Tuning a nanobody against the transcriptional regulator MraZ

The target, MraZ from Actinomycetota: MVIAGGRWCPLPSRVETGYQDGDHVFVGVHERQLDPKGRLALPAAFRPRLEPRCYLAFGQDMCVDVLSAEAFEAEAAEVLAKVRRGEMDRNQMRALASNMVEVSIDAQGRINIEEQLRAYAGLSLNSKVVVSGAFDRVEIWEPLRFGRINTKGTVQIAGADA

The starting nanobody: QVQLQESGGGLVQAGGSLRLSCAASGSIFSINTYGWYRQAPGKEREFVAAISSDGSTFYRDSVKGRFTISRDNAKNTVYLQMNSLKPEDTAVYYCAAGVRFGRLSIVYWGQGTQVTVSS

The two are predicted to dock like this:
Amino acid sequence: MVIAGGRWCPLPSRVETGYQDGDHVFVGVHERQLDPKGRLALPAAFRPRLEPRCYLAFGQDMCVDVLSAEAFEAEAAEVLAKVRRGEMDRNQMRALASNMVEVSIDAQGRINIEEQLRAYAGLSLNSKVVVSGAFDRVEIWEPLRFGRINTKGTVQIAGADA
Amino acid sequence: QVQLQESGGGLVQAGGSLRLSCAASGSIFSINTYGWYRQAPGKEREFVAAISSDGSTFYRDSVKGRFTISRDNAKNTVYLQMNSLKPEDTAVYYCAAGVRFGRLSIVYWGQGTQVTVSS
Repeated sequence: MVIAGGRWCPLPSRVETGYQDGDHVFVGVHERQLDPKGRLALPAAFRPRLEPRCYLAFGQDMCVDVLSAEAFEAEAAEVLAKVRRGEMDRNQMRALASNMVEVSIDAQGRINIEEQLRAYAGLSLNSKVVVSGAFDRVEIWEPLRFGRINTKGTVQIAGADA
Repeated sequence: QVQLQESGGGLVQAGGSLRLSCAASGSIFSINTYGWYRQAPGKEREFVAAISSDGSTFYRDSVKGRFTISRDNAKNTVYLQMNSLKPEDTAVYYCAAGVRFGRLSIVYWGQGTQVTVSS
């Protein structure tokens, strides 16, 4: 099945190679506009794995993480397993669950990013945002913060900063 | 599991200064990021400043150069030094702490402290 206008090759491109059926990753960086109601159109390349609904969470580096239902279920299963093993208490489980938000993807491919998630990630209404693939999830970033984090990460990989 | 208590708010004249403090308690070992956010009546909560565990700082453009965020890890406290205050800085200021869990953060919020800047 070919997705009309949907492709893996816009900026930045990736090559679909070597993956087994069902092994899908998110790659590529896209700019989008957050609308006055806090909605964001997902890149077409990301929609098939995120529809009809996905999960938003607070990302580690002050971004918004977007998880597929499959990734969310895997995360939830691991959390429950940790609680059963005594490696995580139930208050931590409740805090994590309350910090995750299920969102529907509307007919225009948009998701709503609620106020607390926008505040945390520094996303302003009517402003540009960066939607970046991070392999097993999608990340939504304030553009300047994204630039600073990427620069810091590049320096760390090169070994210039310990 | 993390509790945050803000202090240092109050009424100040335009051009004045205030220093907000936020003391963290509870399971604080894994706090990675502190942030300050504010909400004026009838408006959405907005980002003000953040500081990560490596000392990197982030600021909203409208406060850059006037506000300074800092943290004292020995006291588990984050500060916001607010200089050259303007009436538009009037808001309830909230402290937030991000606790790392895997690649996600669990975000805890304080109760807020009122800052009022009179003209």

Residues are numbered sequentially along each chain, not by an antibody scheme. All structures and binding effects here are computed, not measured.

In the starting model, the binder's CDR3 loop pairs with a target strand at F58 and rests against the target's helical A95 and L96. CDR2 reaches target M62, R148 and K152, while the framework meets a target helix spanning E115 to Y120.

Q: Binder R103 forms a salt bridge with target D136, I106 touches target A95 and L96, and V107 touches target F58 and Y120. Suppose R103D, I106K and V107Y are introduced. What happens to binding?

A: It is predicted to weaken greatly, so the starting design stays. No reliable bound arrangement emerges. An acid near target D136 and a charge on a nonpolar patch are both plausible culprits.

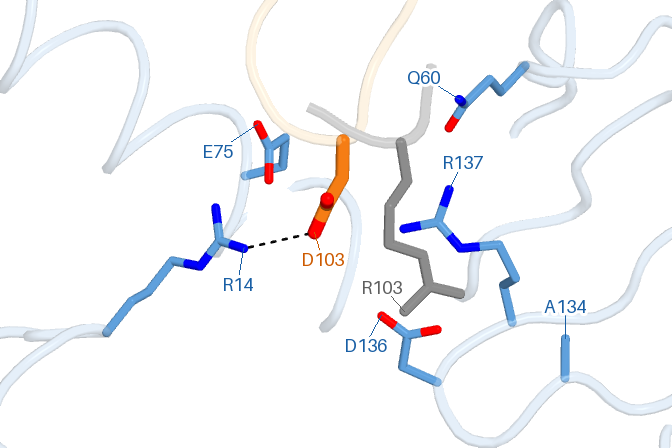
R103D near target E75, D136 and R137, with the old side chain gray, the new one orange and target residues blue. Here and below, any dashes link polar atoms that lie close in one sampled model; some don't hold up in repeat predictions, and the text doesn't count them.

Q: Binder D54 pairs with target K152, and V107 lies against target F58 and Y120. How does the D54W, V107L variant compare with the running best?

A: Its predicted affinity falls far short. W54 touches target I149 and K152 without the salt bridge, while L107 keeps valine's contacts. The lost charge pair may be responsible, though leucine's shape could also matter.

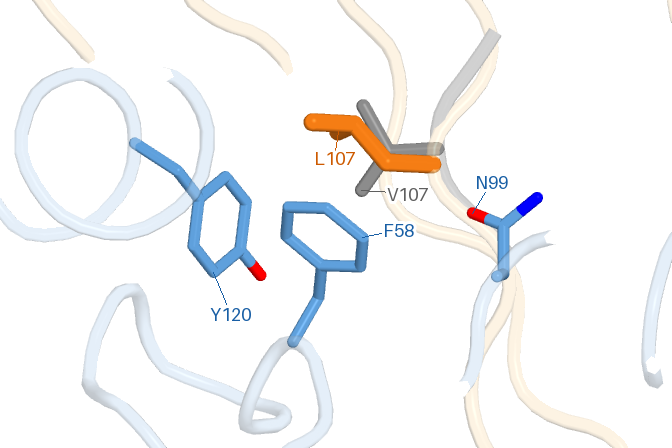
V107L beside target F58, N99 and Y120.

Q: D54Y and V107T alter the same salt bridge and nonpolar contact. How does this variant stack up against the running best?

A: Far behind it in the prediction, with no dependable placement on the target. Tyrosine removes the charge and threonine brings a hydroxyl toward aromatic rings, either of which could be costly.

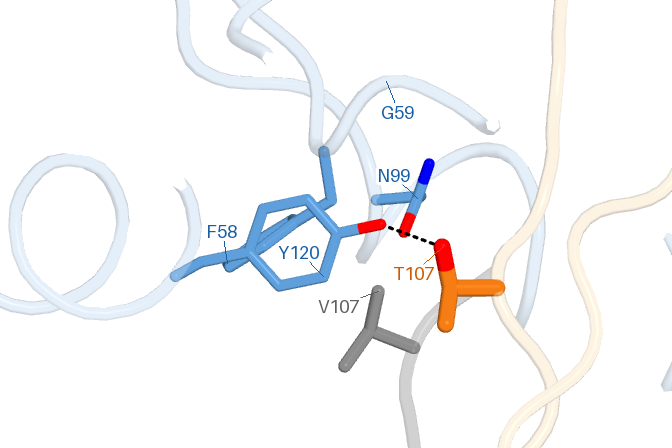
V107T with target F58, G59, N99 and Y120.

Q: Binder F101 touches target V79, K82, M88 and L96; L104 touches target L96 and M100; and I106 touches target A95 and L96. If you try F101Q, L104M and I106V, what do you anticipate?

A: A large decline in predicted binding. M104 adds target E75 and V106 adds target N99, but Q101 retains only target L96, and binder F47 leaves target G122. Weaker hydrophobic packing at 101 is a likely contributor.

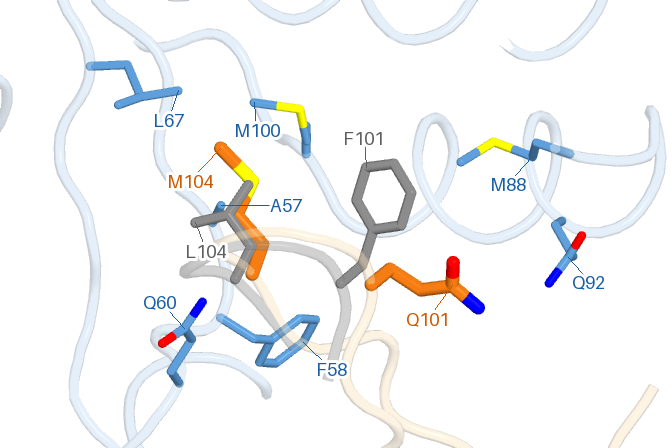
L104M and F101Q among target L67, M88, Q92 and M100.

Q: Binder L104 rests on target L96 and M100. Should L104F bind worse than the running best?

A: No, it should bind better, and it becomes the running best. F104 keeps both contacts and also reaches target A57, L67 and E75. The ring apparently fills space between the target's strands and helices that leucine leaves open.

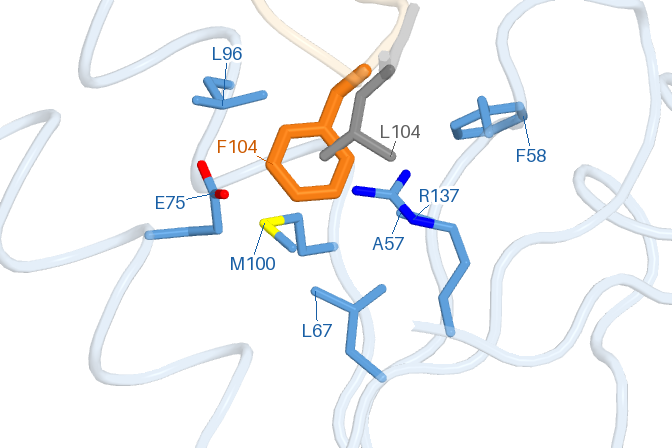
L104F among target A57, L67, E75, L96 and M100.

Q: Binder D54 still pairs with target K152, and R100 hydrogen-bonds to target Q60. D54F with R100G: good idea or bad idea?

A: Bad idea; predicted binding drops sharply. F54 finds no lasting partner, G100 only grazes target Q60, and binder N32 loses its hydrogen bond to that residue's backbone. Removing polar contacts at both sites probably adds up, and glycine may loosen the loop.

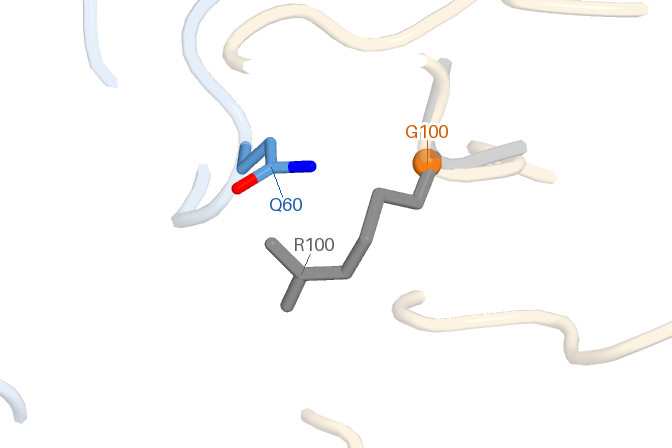
R100G next to target Q60.

Q: Binder F101 now touches target M88 and L96, S105 pairs backbones with target F58, and I106 sits on target A95 and L96. Suppose F101I, S105A and I106V go in. What happens?

A: Binding is predicted to improve, and all three changes are carried forward. I101 touches target Q92 and L96, A105 keeps the backbone pairing, and V106 adds target N99. This comes despite binder Y37 losing a hydrogen bond to target Y120 and binder E44 leaving target E115. Compact nonpolar side chains seem to suit this surface, but no single change can take the credit, and I106V also appears in an earlier losing combination.

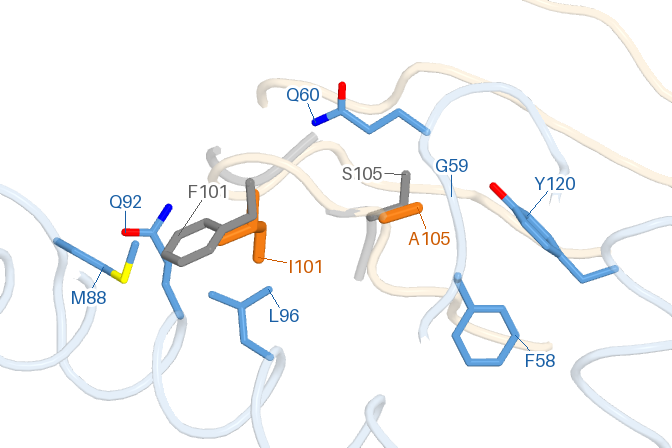
S105A and F101I with target F58, M88, Q92 and L96.

Q: Binder I101 leans on target Q92 and L96. How does I101K compare with the running best?

A: It falls short in predicted affinity. Lysine only brushes those residues, although binder E44 regains target E115. As with glutamine earlier, a polar side chain seems a poor match for the surface around target L96.

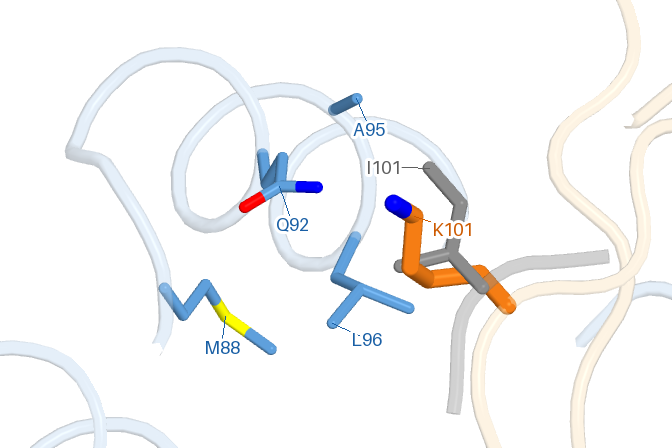
I101K near target M88, Q92, A95 and L96.

Q: Binder R100 hydrogen-bonds to target Q60, while R103 forms salt bridges with target E75 and D136 and a backbone hydrogen bond to target R137. How does R100E with R103K stack up?

A: Roughly level in the prediction, so the running best stays. E100 hardly reaches target Q60, and K103 keeps only target E75, while binder R45 gains packing against target E115. The contacts do not readily explain why these losses cost so little.

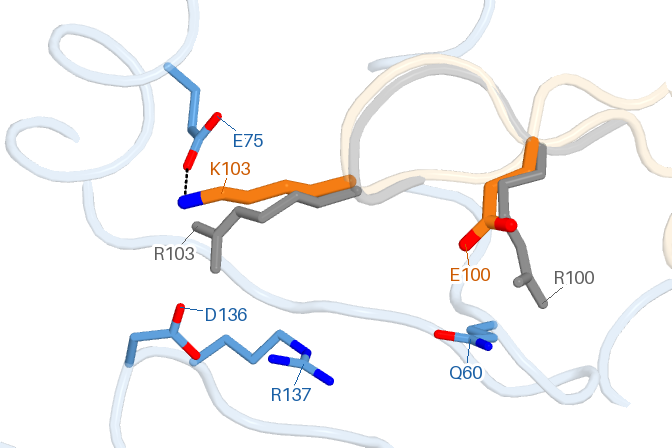
R103K and R100E with target Q60, E75, D136 and R137.

Q: Binder T33, in CDR1, touches target M62, and G98, in CDR3, has no stable partner. If you try T33I and G98A, what do you expect?

A: An improvement in predicted binding, and both changes are kept. I33 stays on target M62, and the new methyl group of A98 meets target Y120. Better nonpolar packing at either spot, or a stiffer loop without glycine, could account for it.

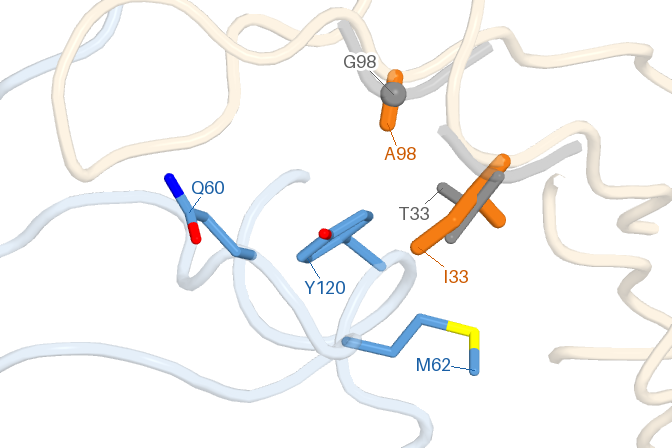
T33I and G98A beside target Q60, M62 and Y120.

Q: Binder V106 nestles against target A95, L96 and N99. Should V106F bind worse than the running best?

A: Yes, it is predicted to bind far worse. F106 loses target L96, binder I101 leaves target Q92, and binder V107 loses its backbone hydrogen bond to target N99. Binder Y37 does regain its bond to target Y120. The ring is probably too bulky to sit against this helix without disturbing the loop.

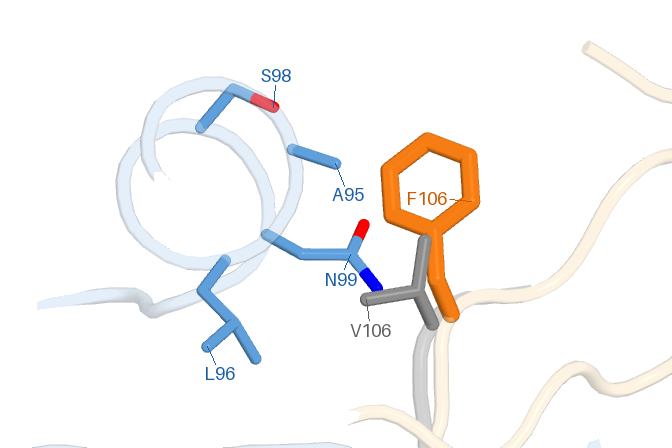
V106F against target A95, L96, S98 and N99.

Q: Binder A105 lies against target F58, their backbones hydrogen-bonded. A105R: good idea or bad idea?

A: Bad idea; modelled binding drops. Arginine touches target F58 and Q60, but the backbone pairing disappears. So do the contacts of binder R100 and G102 with target Q60, and the backbone bond from binder R103 to target R137. The long side chain likely pushes the loop off the strand.

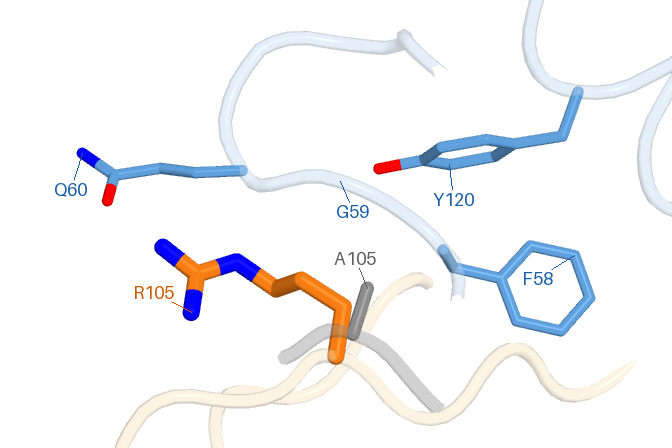
A105R with target F58, G59, Q60 and Y120.

Q: Binder V106 touches target A95, L96 and N99, V107 touches target F58 and Y120, and Y108 skims target A95. Suppose V106Y, V107I and Y108R are introduced. What follows?

A: Binding probably weakens a great deal. Y106 and I107 keep the old partners, R108 has no steady one, and binder R103 loses its backbone bond to target R137. Framework contacts also rearrange, costing binder R45 its salt bridge with target E115. Crowding is plausible, though the contacts explain the size of the drop poorly.

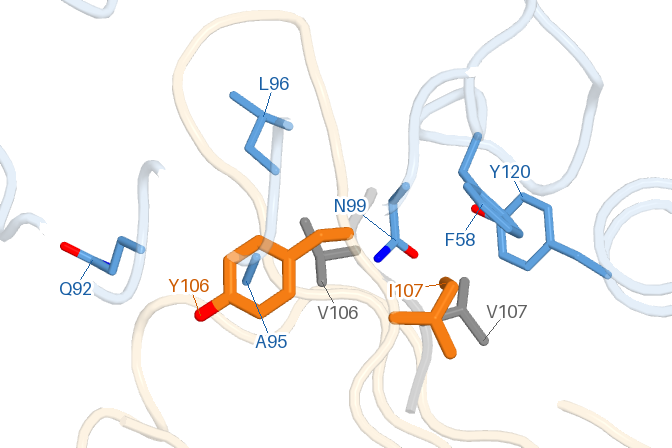
V106Y and V107I among target F58, A95, L96, N99 and Y120.

Q: Binder T57, in CDR2, makes a backbone hydrogen bond to target R148. How does T57V compare with the running best?

A: It matches it closely in predicted affinity and is not adopted. V57 has no persistent contact, while binder E44 gains a hydrogen bond to the backbone of target L125. The lost bond may be minor, or offset by the new one.

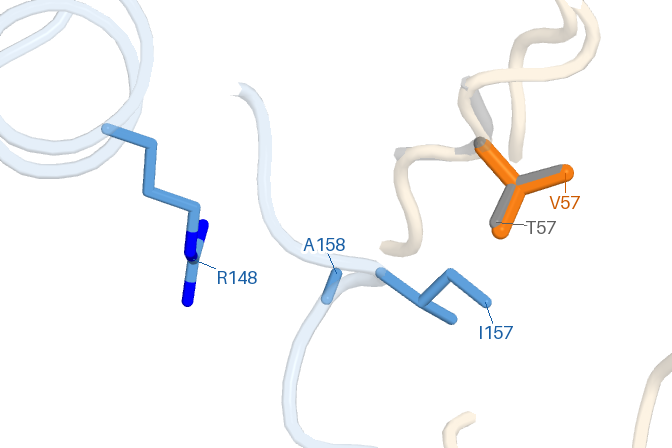
T57V near target R148, I157 and A158.

Q: Binder I33 touches target M62, T57 bonds to target R148, and V106 sits on target A95, L96 and N99. How do I33H, T57W and V106N together stack up?

A: Far behind the running best in predicted binding. H33 adds target Y120, W57 lies along target R148, and binder Y37 bonds to target Y120. However, N106 loses target L96, and binder V107 loses its bond to target N99. V106F causes those same losses, which points to position 106 without proving it responsible.

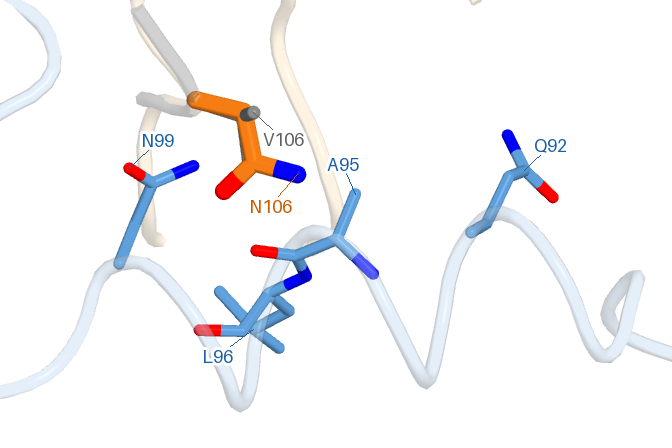
V106N beside target Q92, A95, L96 and N99.

The best design overall carries T33I, G98A, F101I, L104F, S105A and I106V. It is predicted to bind far better than the start, with a confidently modelled interface.

Its sequence: QVQLQESGGGLVQAGGSLRLSCAASGSIFSINIYGWYRQAPGKEREFVAAISSDGSTFYRDSVKGRFTISRDNAKNTVYLQMNSLKPEDTAVYYCAAAVRIGRFAVVYWGQGTQVTVSS

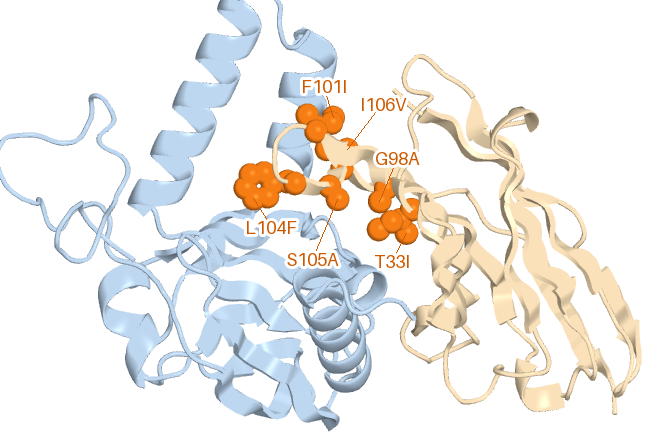
The whole final complex, with the target pale blue, the binder pale orange and side chains that differ from the start as orange spheres.

The predictions favor a closely fitted, largely nonpolar CDR3 contact surface. Phenylalanine at binder position 104, reaching target A57, L67 and M100, is the only change that helps when tested alone. Its neighbors do best with less bulk: a hydrophobic residue at 101, a small one at 105 that preserves backbone pairing with target F58, and valines at 106 and 107. Binder I33 and A98 are favored as a pair, against target M62 and Y120.

Around this core, the models place complementary charges: binder R103 by target E75 and D136, binder E44 by target R118, and binder R45 by target E115. Lysine at 103 appears tolerated alongside R100E, as does valine at 57.

The predictions argue against lysine at binder position 101, arginine at 105, and aromatic or polar residues at 106. Aromatic replacements for D54, an acid at 103 and every tested substitute for V107 also fare badly, although these occur only in combinations, so their individual costs remain uncertain.